Side-chain swaps in a nanobody against a CHAP domain-containing protein

The target was a CHAP domain-containing protein from Pseudomonadota, or possibly one domain of it: MADPINETAARIIAACESNWDAWKSDCSGFLKAVASDLGVLLQGNANAIGNYLENAADWQNLGTDKATAQMRANSGMLVVGSLNASGHGHVVVIVATDAAHVQPVGYWGRFGSVGRKNTTINYSWNNADLAQVKFYARTIF

The starting nanobody, numbered sequentially along its chain: EVQLVESGGGVVQPGGSLRLSCVASRIDISLLFPAWYRQTPGNQRDWLATIISSDLALYADSVKGRFTVSRDNAKNTVYLQMNSLRPEDTALYYCRDLRNNYWGQGTLVTVSS

Predicted complex (target, then binder):
């Protein structure tokens, strides 16, 4: 069951596509560039961003609730999936989709490689890690 | 200066079809994120659809399944194919670029018997 999509959700996807070529090999860089285009400042690497989002007043902590993360993205909120790890963690932008998926849909860069665009986040983490991903949402505009 | 010019509006019976065009000048449409909006009398402009790439388009629930947005880079044109038109689709239809916030002047669609 797809959740309704609005204009702001479309603008978030446009920001992701605009930043893809420049940042597709840098997960935190991609997120920071997308956020900056949307008027949101994030700083540091993926672990630093995850630590910040956990307690940031402007961000709603969704825990591991994938369904709510997708609903917030469809409603036009900026939604981040985050998992800290030894060394460097990983972050993704969750985006709106009009199709039913088991996993949220996102865009991400990937350090040392190339991320993915407009696909489900099970391509971003293994199954054990995927269960631990935390989601955060905030309003924009 | 960059211009977006809509065309293809007209009068059509309920259940009919119409294809709108939006031609960009002085910028390549491949650099834009074209979107379609409409405005009914007494209301704000409503977002309808955005084409992100040849494989990715997003639609408002009110037009999903009936309207299709597409792009022809060689003709520097974006299209809105409107099928199964209803009287409530009567509106002034606008093309907008979400990246640079350019707007067209609009093209009128009237759906009536």
């Amino acid at each position: 069951m797809a959740d309704p999509i609005n204009e702001t959700a479309a603008r978030i996807i446009a920001a992701c596509e605009s930043n893809w070529d420049a940042w597709k090999s840098d997960c935190s860089g991609f997120l920071k560039a997308v956020a900056s285009d949307l008027g949101v400042l994030l700083q540091g690497n993926a672990n630093a961003i995850g630590n910040y989002l956990e307690n940031a007043a402007d961000w709603q902590n969704l825990g591991t609730d994938k369904a709510t993360a997708q609903m917030r993205a469809n409603s036009g909120m900026l939604v981040v999936g985050s998992l800290n790890a030894s060394g460097h963690g990983h972050v993704v932008v969750i985006v709106a989709t009009d199709a039913a998926h088991v996993q949220p849909v996102g865009y991400w860069g990937r350090f040392g490689s190339v991320g993915r665009k407009n696909t489900t986040i099970n391509y971003s983490w293994n199954n054990a890690d995927l269960a631990q991903v935390k989601f955060y949402a905030r309003t924009i505009f | 200066e960059v211009q977006l010019v809509e065309s293809g509006g007209g009068v059509v019976q309920p259940g009919g079809s119409l294809r709108l065009s939006c031609v960009a000048s002085r910028i390549d449409i491949s650099l834009l994120f074209p979107a379609w909006y409409r405005q009914t009398p007494g209301n704000q402009r409503d977002w309808l659809a955005t084409i992100i790439s040849s494989d990715l388009a997003l639609y408002a629930d009110s037009v999903k399944g009936r309207f299709t947005v597409s792009r022809d880079n060689a003709k520097n044109t974006v299209y809105l194919q409107m099928n199964s038109l209803r009287p409530e689709d009567t509106a002034l239809y606008y093309c907008r670029d979400l990246r640079n916030n350019y707007w067209g002047q609009g093209t009128l669609v009237t759906v009536s018997s």

All structures and binding effects here were predicted from computer-generated interfaces, and none was measured.

The first trial was I52P, and the predicted verdict was an impaired binder relative to the start. In the binder's CDR2, I52 had rested against target residues I13, A14 and E17, whereas proline only grazed I13 and E17. Its short ring probably could not cover this largely nonpolar stretch of helix as isoleucine had.

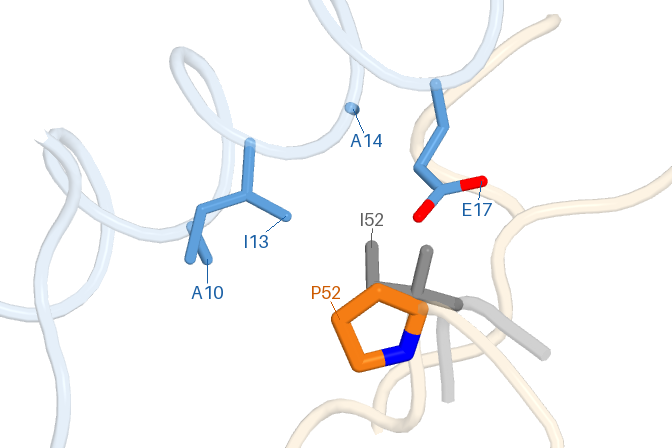
I52P beside target residues A10, I13, A14 and E17, with the old side chain in gray, the new one in orange and the target's residues in blue. In every panel, a dashed line is a polar contact in that particular model; a bond that most other predictions lack is treated as absent in the text.

The predicted grip of the I52N variant on the target loosened sharply. The binder could no longer be placed reliably, so there were no new contacts to inspect. Asparagine is close to isoleucine in size, but its polar amide was probably costly to bury against the target's I13 and A14. The start remained the best design so far.

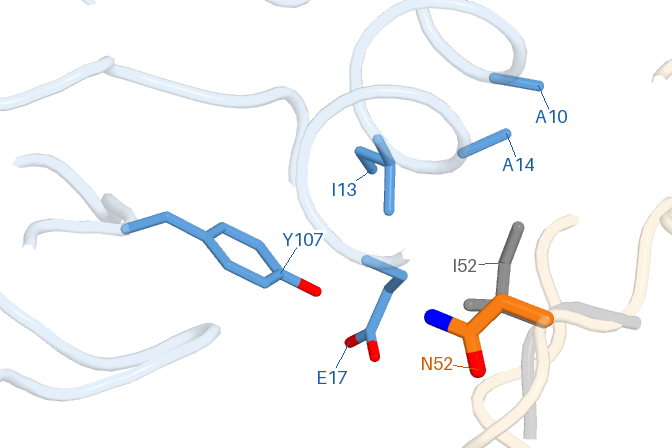
I52N laid onto the earlier design's pose, with target residues A10, I13, A14, E17 and Y107.

Predicted affinity following L98I, with the start as reference, increased greatly. In CDR3, L98 had leaned on the target's R11, and isoleucine reached A10 as well, as did the binder's I52. Elsewhere, binder W47 lost its contact with A10, and the target's E7 lost both its hydrogen bond to binder Y37 and its salt bridge to binder R96. Branching closer to the backbone may have let isoleucine fit the helix well enough to outweigh those losses. L98I was carried forward.

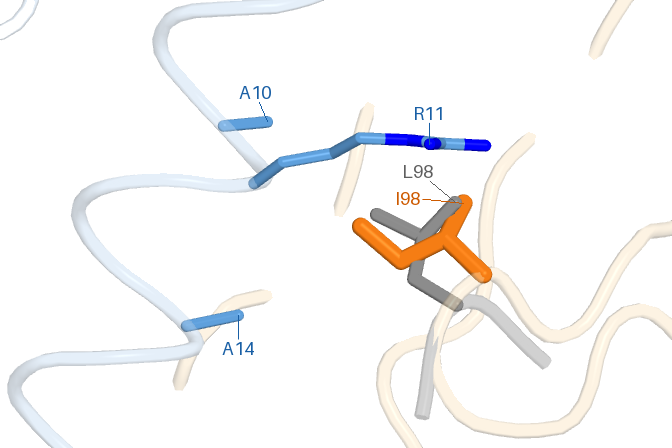
L98I with target residues A10, R11 and A14.

With F33Y/R96M, predicted binding came out stronger than for the best design so far. In CDR1, tyrosine kept the phenylalanine's contacts with target A14 and E17 and added a hydrogen bond to the backbone of target S18. In CDR3, R96 had held a positive charge near the target's R11, and the neutral methionine only brushed that residue. The new bond and the relief of repulsion were both plausible causes, but neither swap was tried alone. Both were kept.

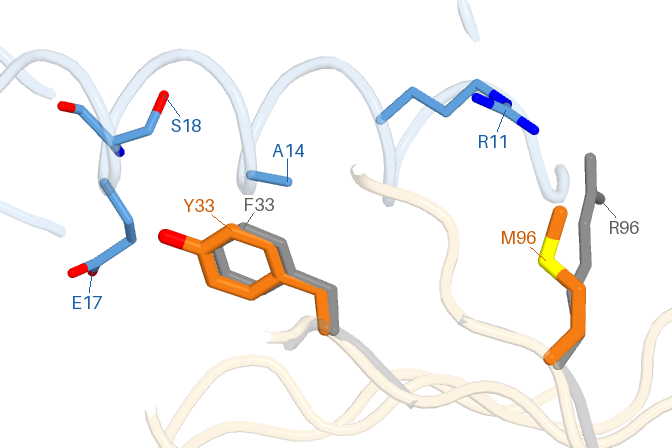
F33Y/R96M with target residues R11, A14, E17 and S18.

For A57L, the computed verdict was an impaired binder compared with F33Y/R96M/L98I. This CDR2 position made only marginal contact with the target's D98 as either alanine or leucine, while the neighbouring binder residue L58 lost its contact with target I5. The extra bulk may have disturbed its neighbour without finding a partner of its own. The swap was dropped.

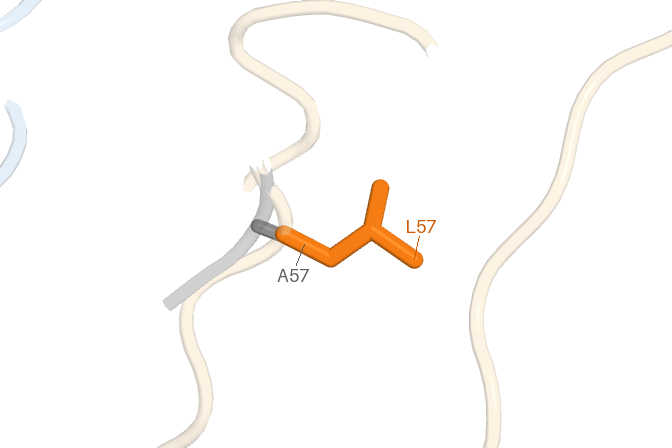
A57L, with no target residue close enough to be drawn.

The modelled grip of the T50A variant loosened greatly. T50 in CDR2 had sat against the target's A10, which alanine scarcely reached. Binder L58 also lost target I5, although binder Y37 regained its hydrogen bond to target E7 and binder K64 formed a salt bridge with target D98. Because A10 offers only a methyl group, shortening its partner probably left a gap for which those polar gains could not compensate. T50 stayed.

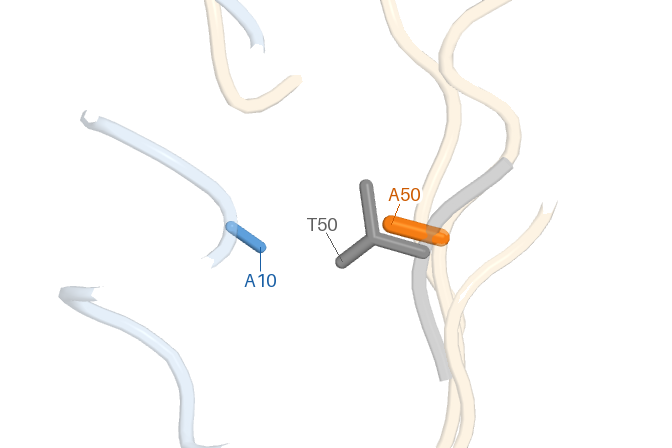
T50A with target residue A10.

Predicted affinity following N101P was roughly maintained relative to the best design so far. N101 in CDR3 had only skimmed the target's R11, and proline made no lasting contact. Binder Y37 gained a hydrogen bond to target E7 and binder W47 met target A10, while binder T50 and L58 lost their contacts with A10 and I5, respectively. These shifts may have cancelled out, and the asparagine itself seemed to contribute little. The swap was not kept.

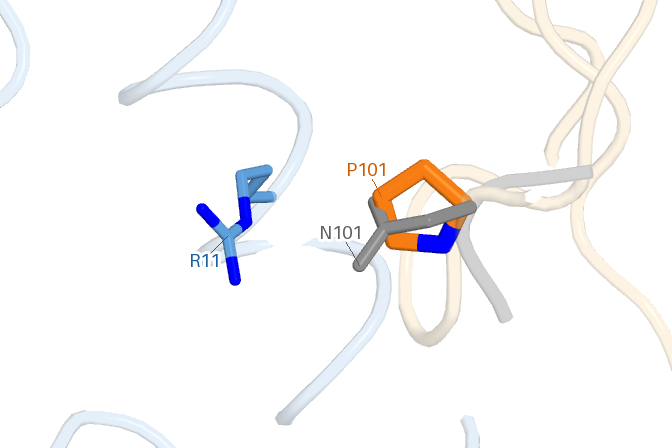
N101P with target residue R11.

With I98D, predicted binding came out far weaker than for the best design so far. Binder I98 had lain against target A10 and R11, with a backbone hydrogen bond to R11, and the variant had no dependable placement. An acid might seem a natural partner for arginine, but this position apparently needed nonpolar contact with A10 and the hydrocarbon stem of R11. I98 was retained.

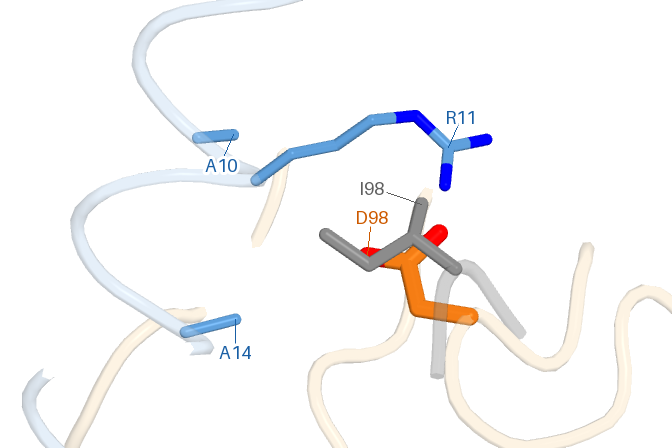
I98D laid onto the earlier design's pose, with target residues A10, R11 and A14.

For T50A/L58S, the predicted verdict was a severely impaired binder. Both CDR2 residues had touched the target's A10, and L58 had also covered target I5 and I13. With both shortened, no convincing complex emerged. Serine would offer little to that hydrophobic patch, but T50A had already been very damaging alone, so the cost of L58S could not be separated. The pair was discarded.

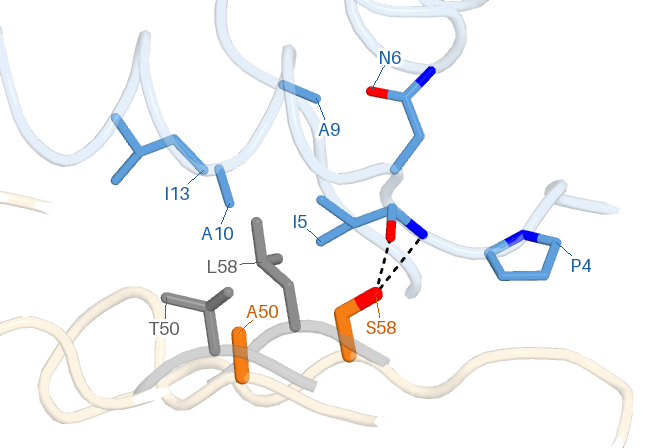
T50A/L58S with target residues P4, I5, N6, A9, A10 and I13.

The computed grip of the I52L/Y59L variant loosened drastically. In CDR2, I52 had contacted target I13, A14 and E17, while Y59 had only grazed target I5. The variant's position on the target was uncertain. Leucine's different branching may have fitted poorly at position 52, in keeping with the earlier sensitivity there, or Y59 may have supported the binder's own structure. The trial could not distinguish these, and neither swap was kept.

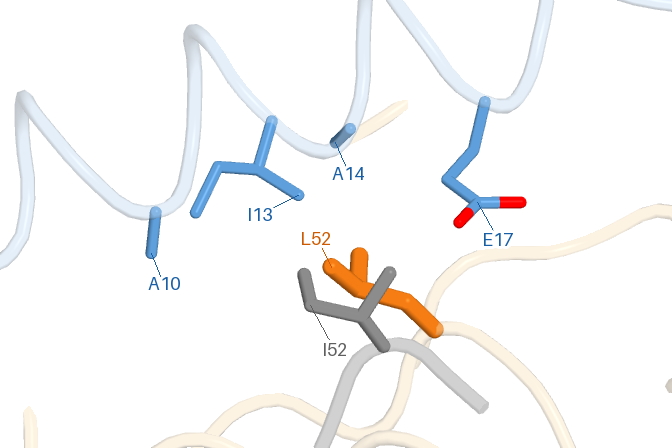
I52L with target residues A10, I13, A14 and E17.

Expected affinity following T50D/Y59G decreased steeply from that of the best design so far. No reliable arrangement replaced the one in which binder T50 met target A10 and binder Y59 lay at the edge of target I5. Aspartate would put a charge against a methyl group, and glycine would remove an aromatic ring and loosen the backbone. Either could have contributed, and both were dropped.

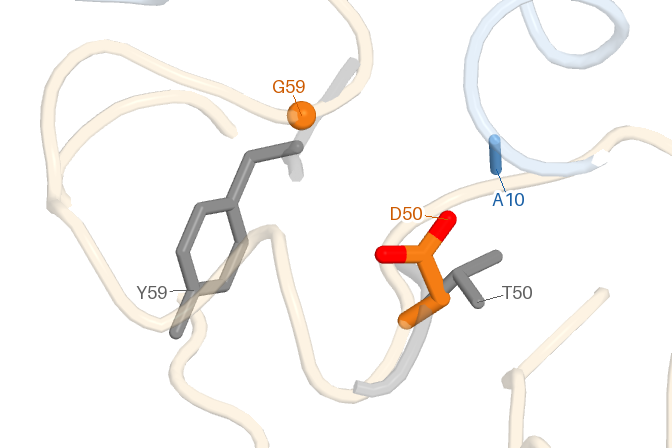
T50D/Y59G laid onto the earlier design's pose, with target residue A10.

With Y33H/N101S, modelled binding came out much weaker than for the best design so far. Histidine still met the target's A14 but lacked tyrosine's contact with E17 and its hydrogen bond to the S18 backbone. Serine gave up the faint contact between binder N101 and target R11. Since position 101 had tolerated proline, the smaller ring at 33 was the likelier cause, though it was not tested alone. Neither swap was carried forward.

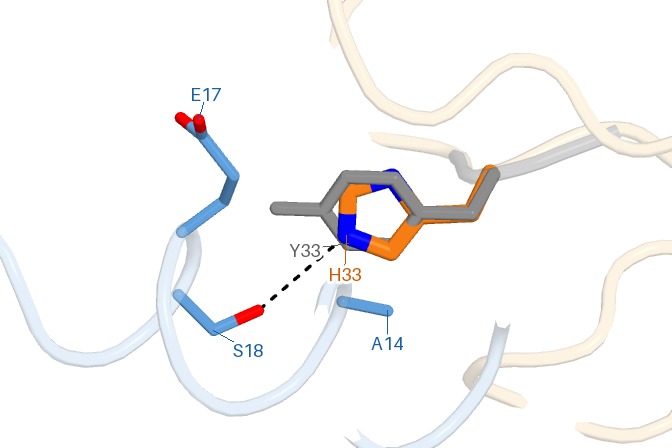
Y33H with target residues A14, E17 and S18.

For T50G/I98D, the computed verdict was a greatly impaired binder. The swaps removed CDR2 and CDR3 side chains that had converged on the target's A10, with I98 also covering R11, and the binder could not be positioned with confidence. This agreed with the results for T50A and I98D alone, although the aspartate could have accounted for the loss by itself. The pair was set aside.

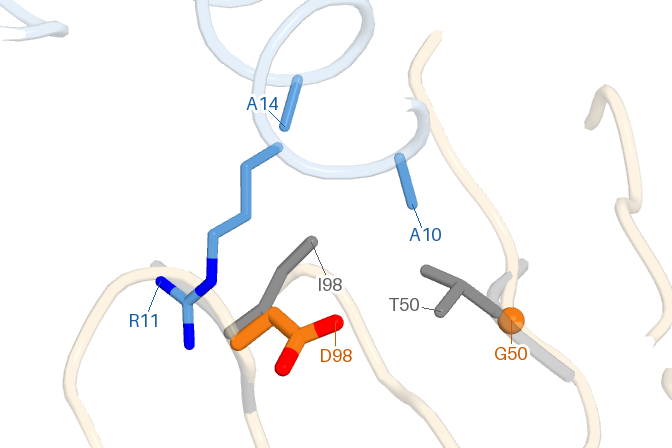
T50G/I98D laid onto the earlier design's pose, with target residues A10, R11 and A14.

The predicted grip of the S53T variant tightened. S53 in CDR2 had made no consistent contact, whereas threonine settled against the target's E17. Binder Y37 regained its hydrogen bond to target E7 and binder L58 reached target A9, while binder Y33 lost E17 and binder I52 lost target A14. Threonine keeps the hydroxyl and adds a methyl group, which probably extended the contact along the helix as the interface readjusted. S53T joined the best design so far.

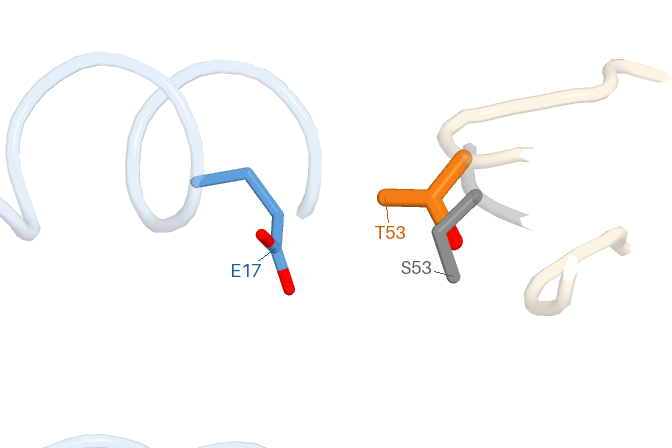
S53T with target residue E17.

Predicted affinity following N101W, with the design carrying S53T as reference, decreased greatly. Tryptophan in CDR3 pressed against the target's R11, which asparagine had hardly reached, so the contacts did not explain the loss. The large ring may have been hard to accommodate in the loop. The swap was dropped.

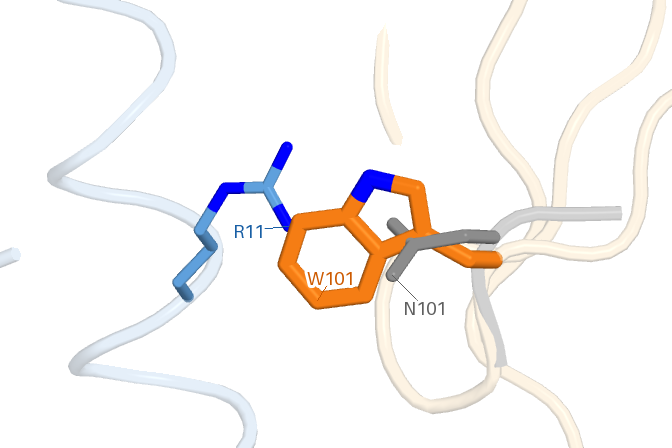
N101W with target residue R11.

The best design overall was F33Y/S53T/R96M/L98I, which had a confidently modelled interface and was predicted to bind far better than the start: EVQLVESGGGVVQPGGSLRLSCVASRIDISLLYPAWYRQTPGNQRDWLATIITSDLALYADSVKGRFTVSRDNAKNTVYLQMNSLRPEDTALYYCMDIRNNYWGQGTLVTVSS

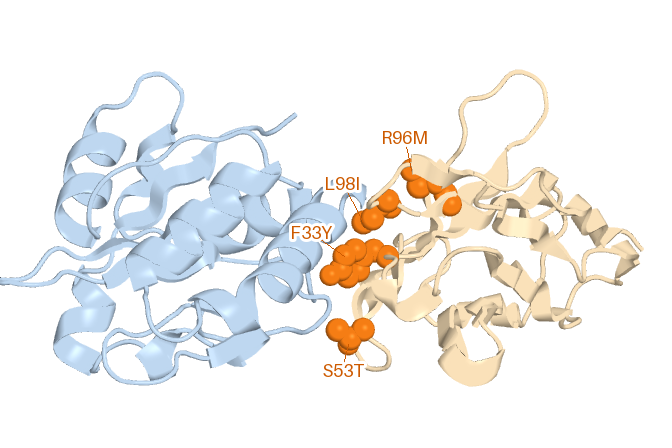
The whole final complex, with the target in pale blue, the binder in pale orange and the F33Y/S53T/R96M/L98I side chains as orange spheres.

The predictions favored a close, mostly nonpolar fit around the target helix bearing A10, R11, I13, A14 and E17. On the binder, this meant beta-branched side chains: T50 against A10, I52 across A10, I13 and E17, T53 against E17, and I98 against A10 and R11. Tyrosine at 33, over A14, and neutral methionine at 96 were favored as a pair. Binder L58 covered target I5, A9, A10 and I13, though it was never changed alone. The remaining contacts came from untested binder positions: Y37 with target E7, W47 with I5, N6 and E7, L56 with N118, and D61 with P4.

The predictions disfavored shrinking binder position 50, proline or asparagine at 52, aspartate at 98, leucine at 57, tryptophan at 101 and, less certainly, histidine at 33. Overall, they favored preserving the fit around the target's A10, even at the expense of hydrogen bonds or salt bridges elsewhere.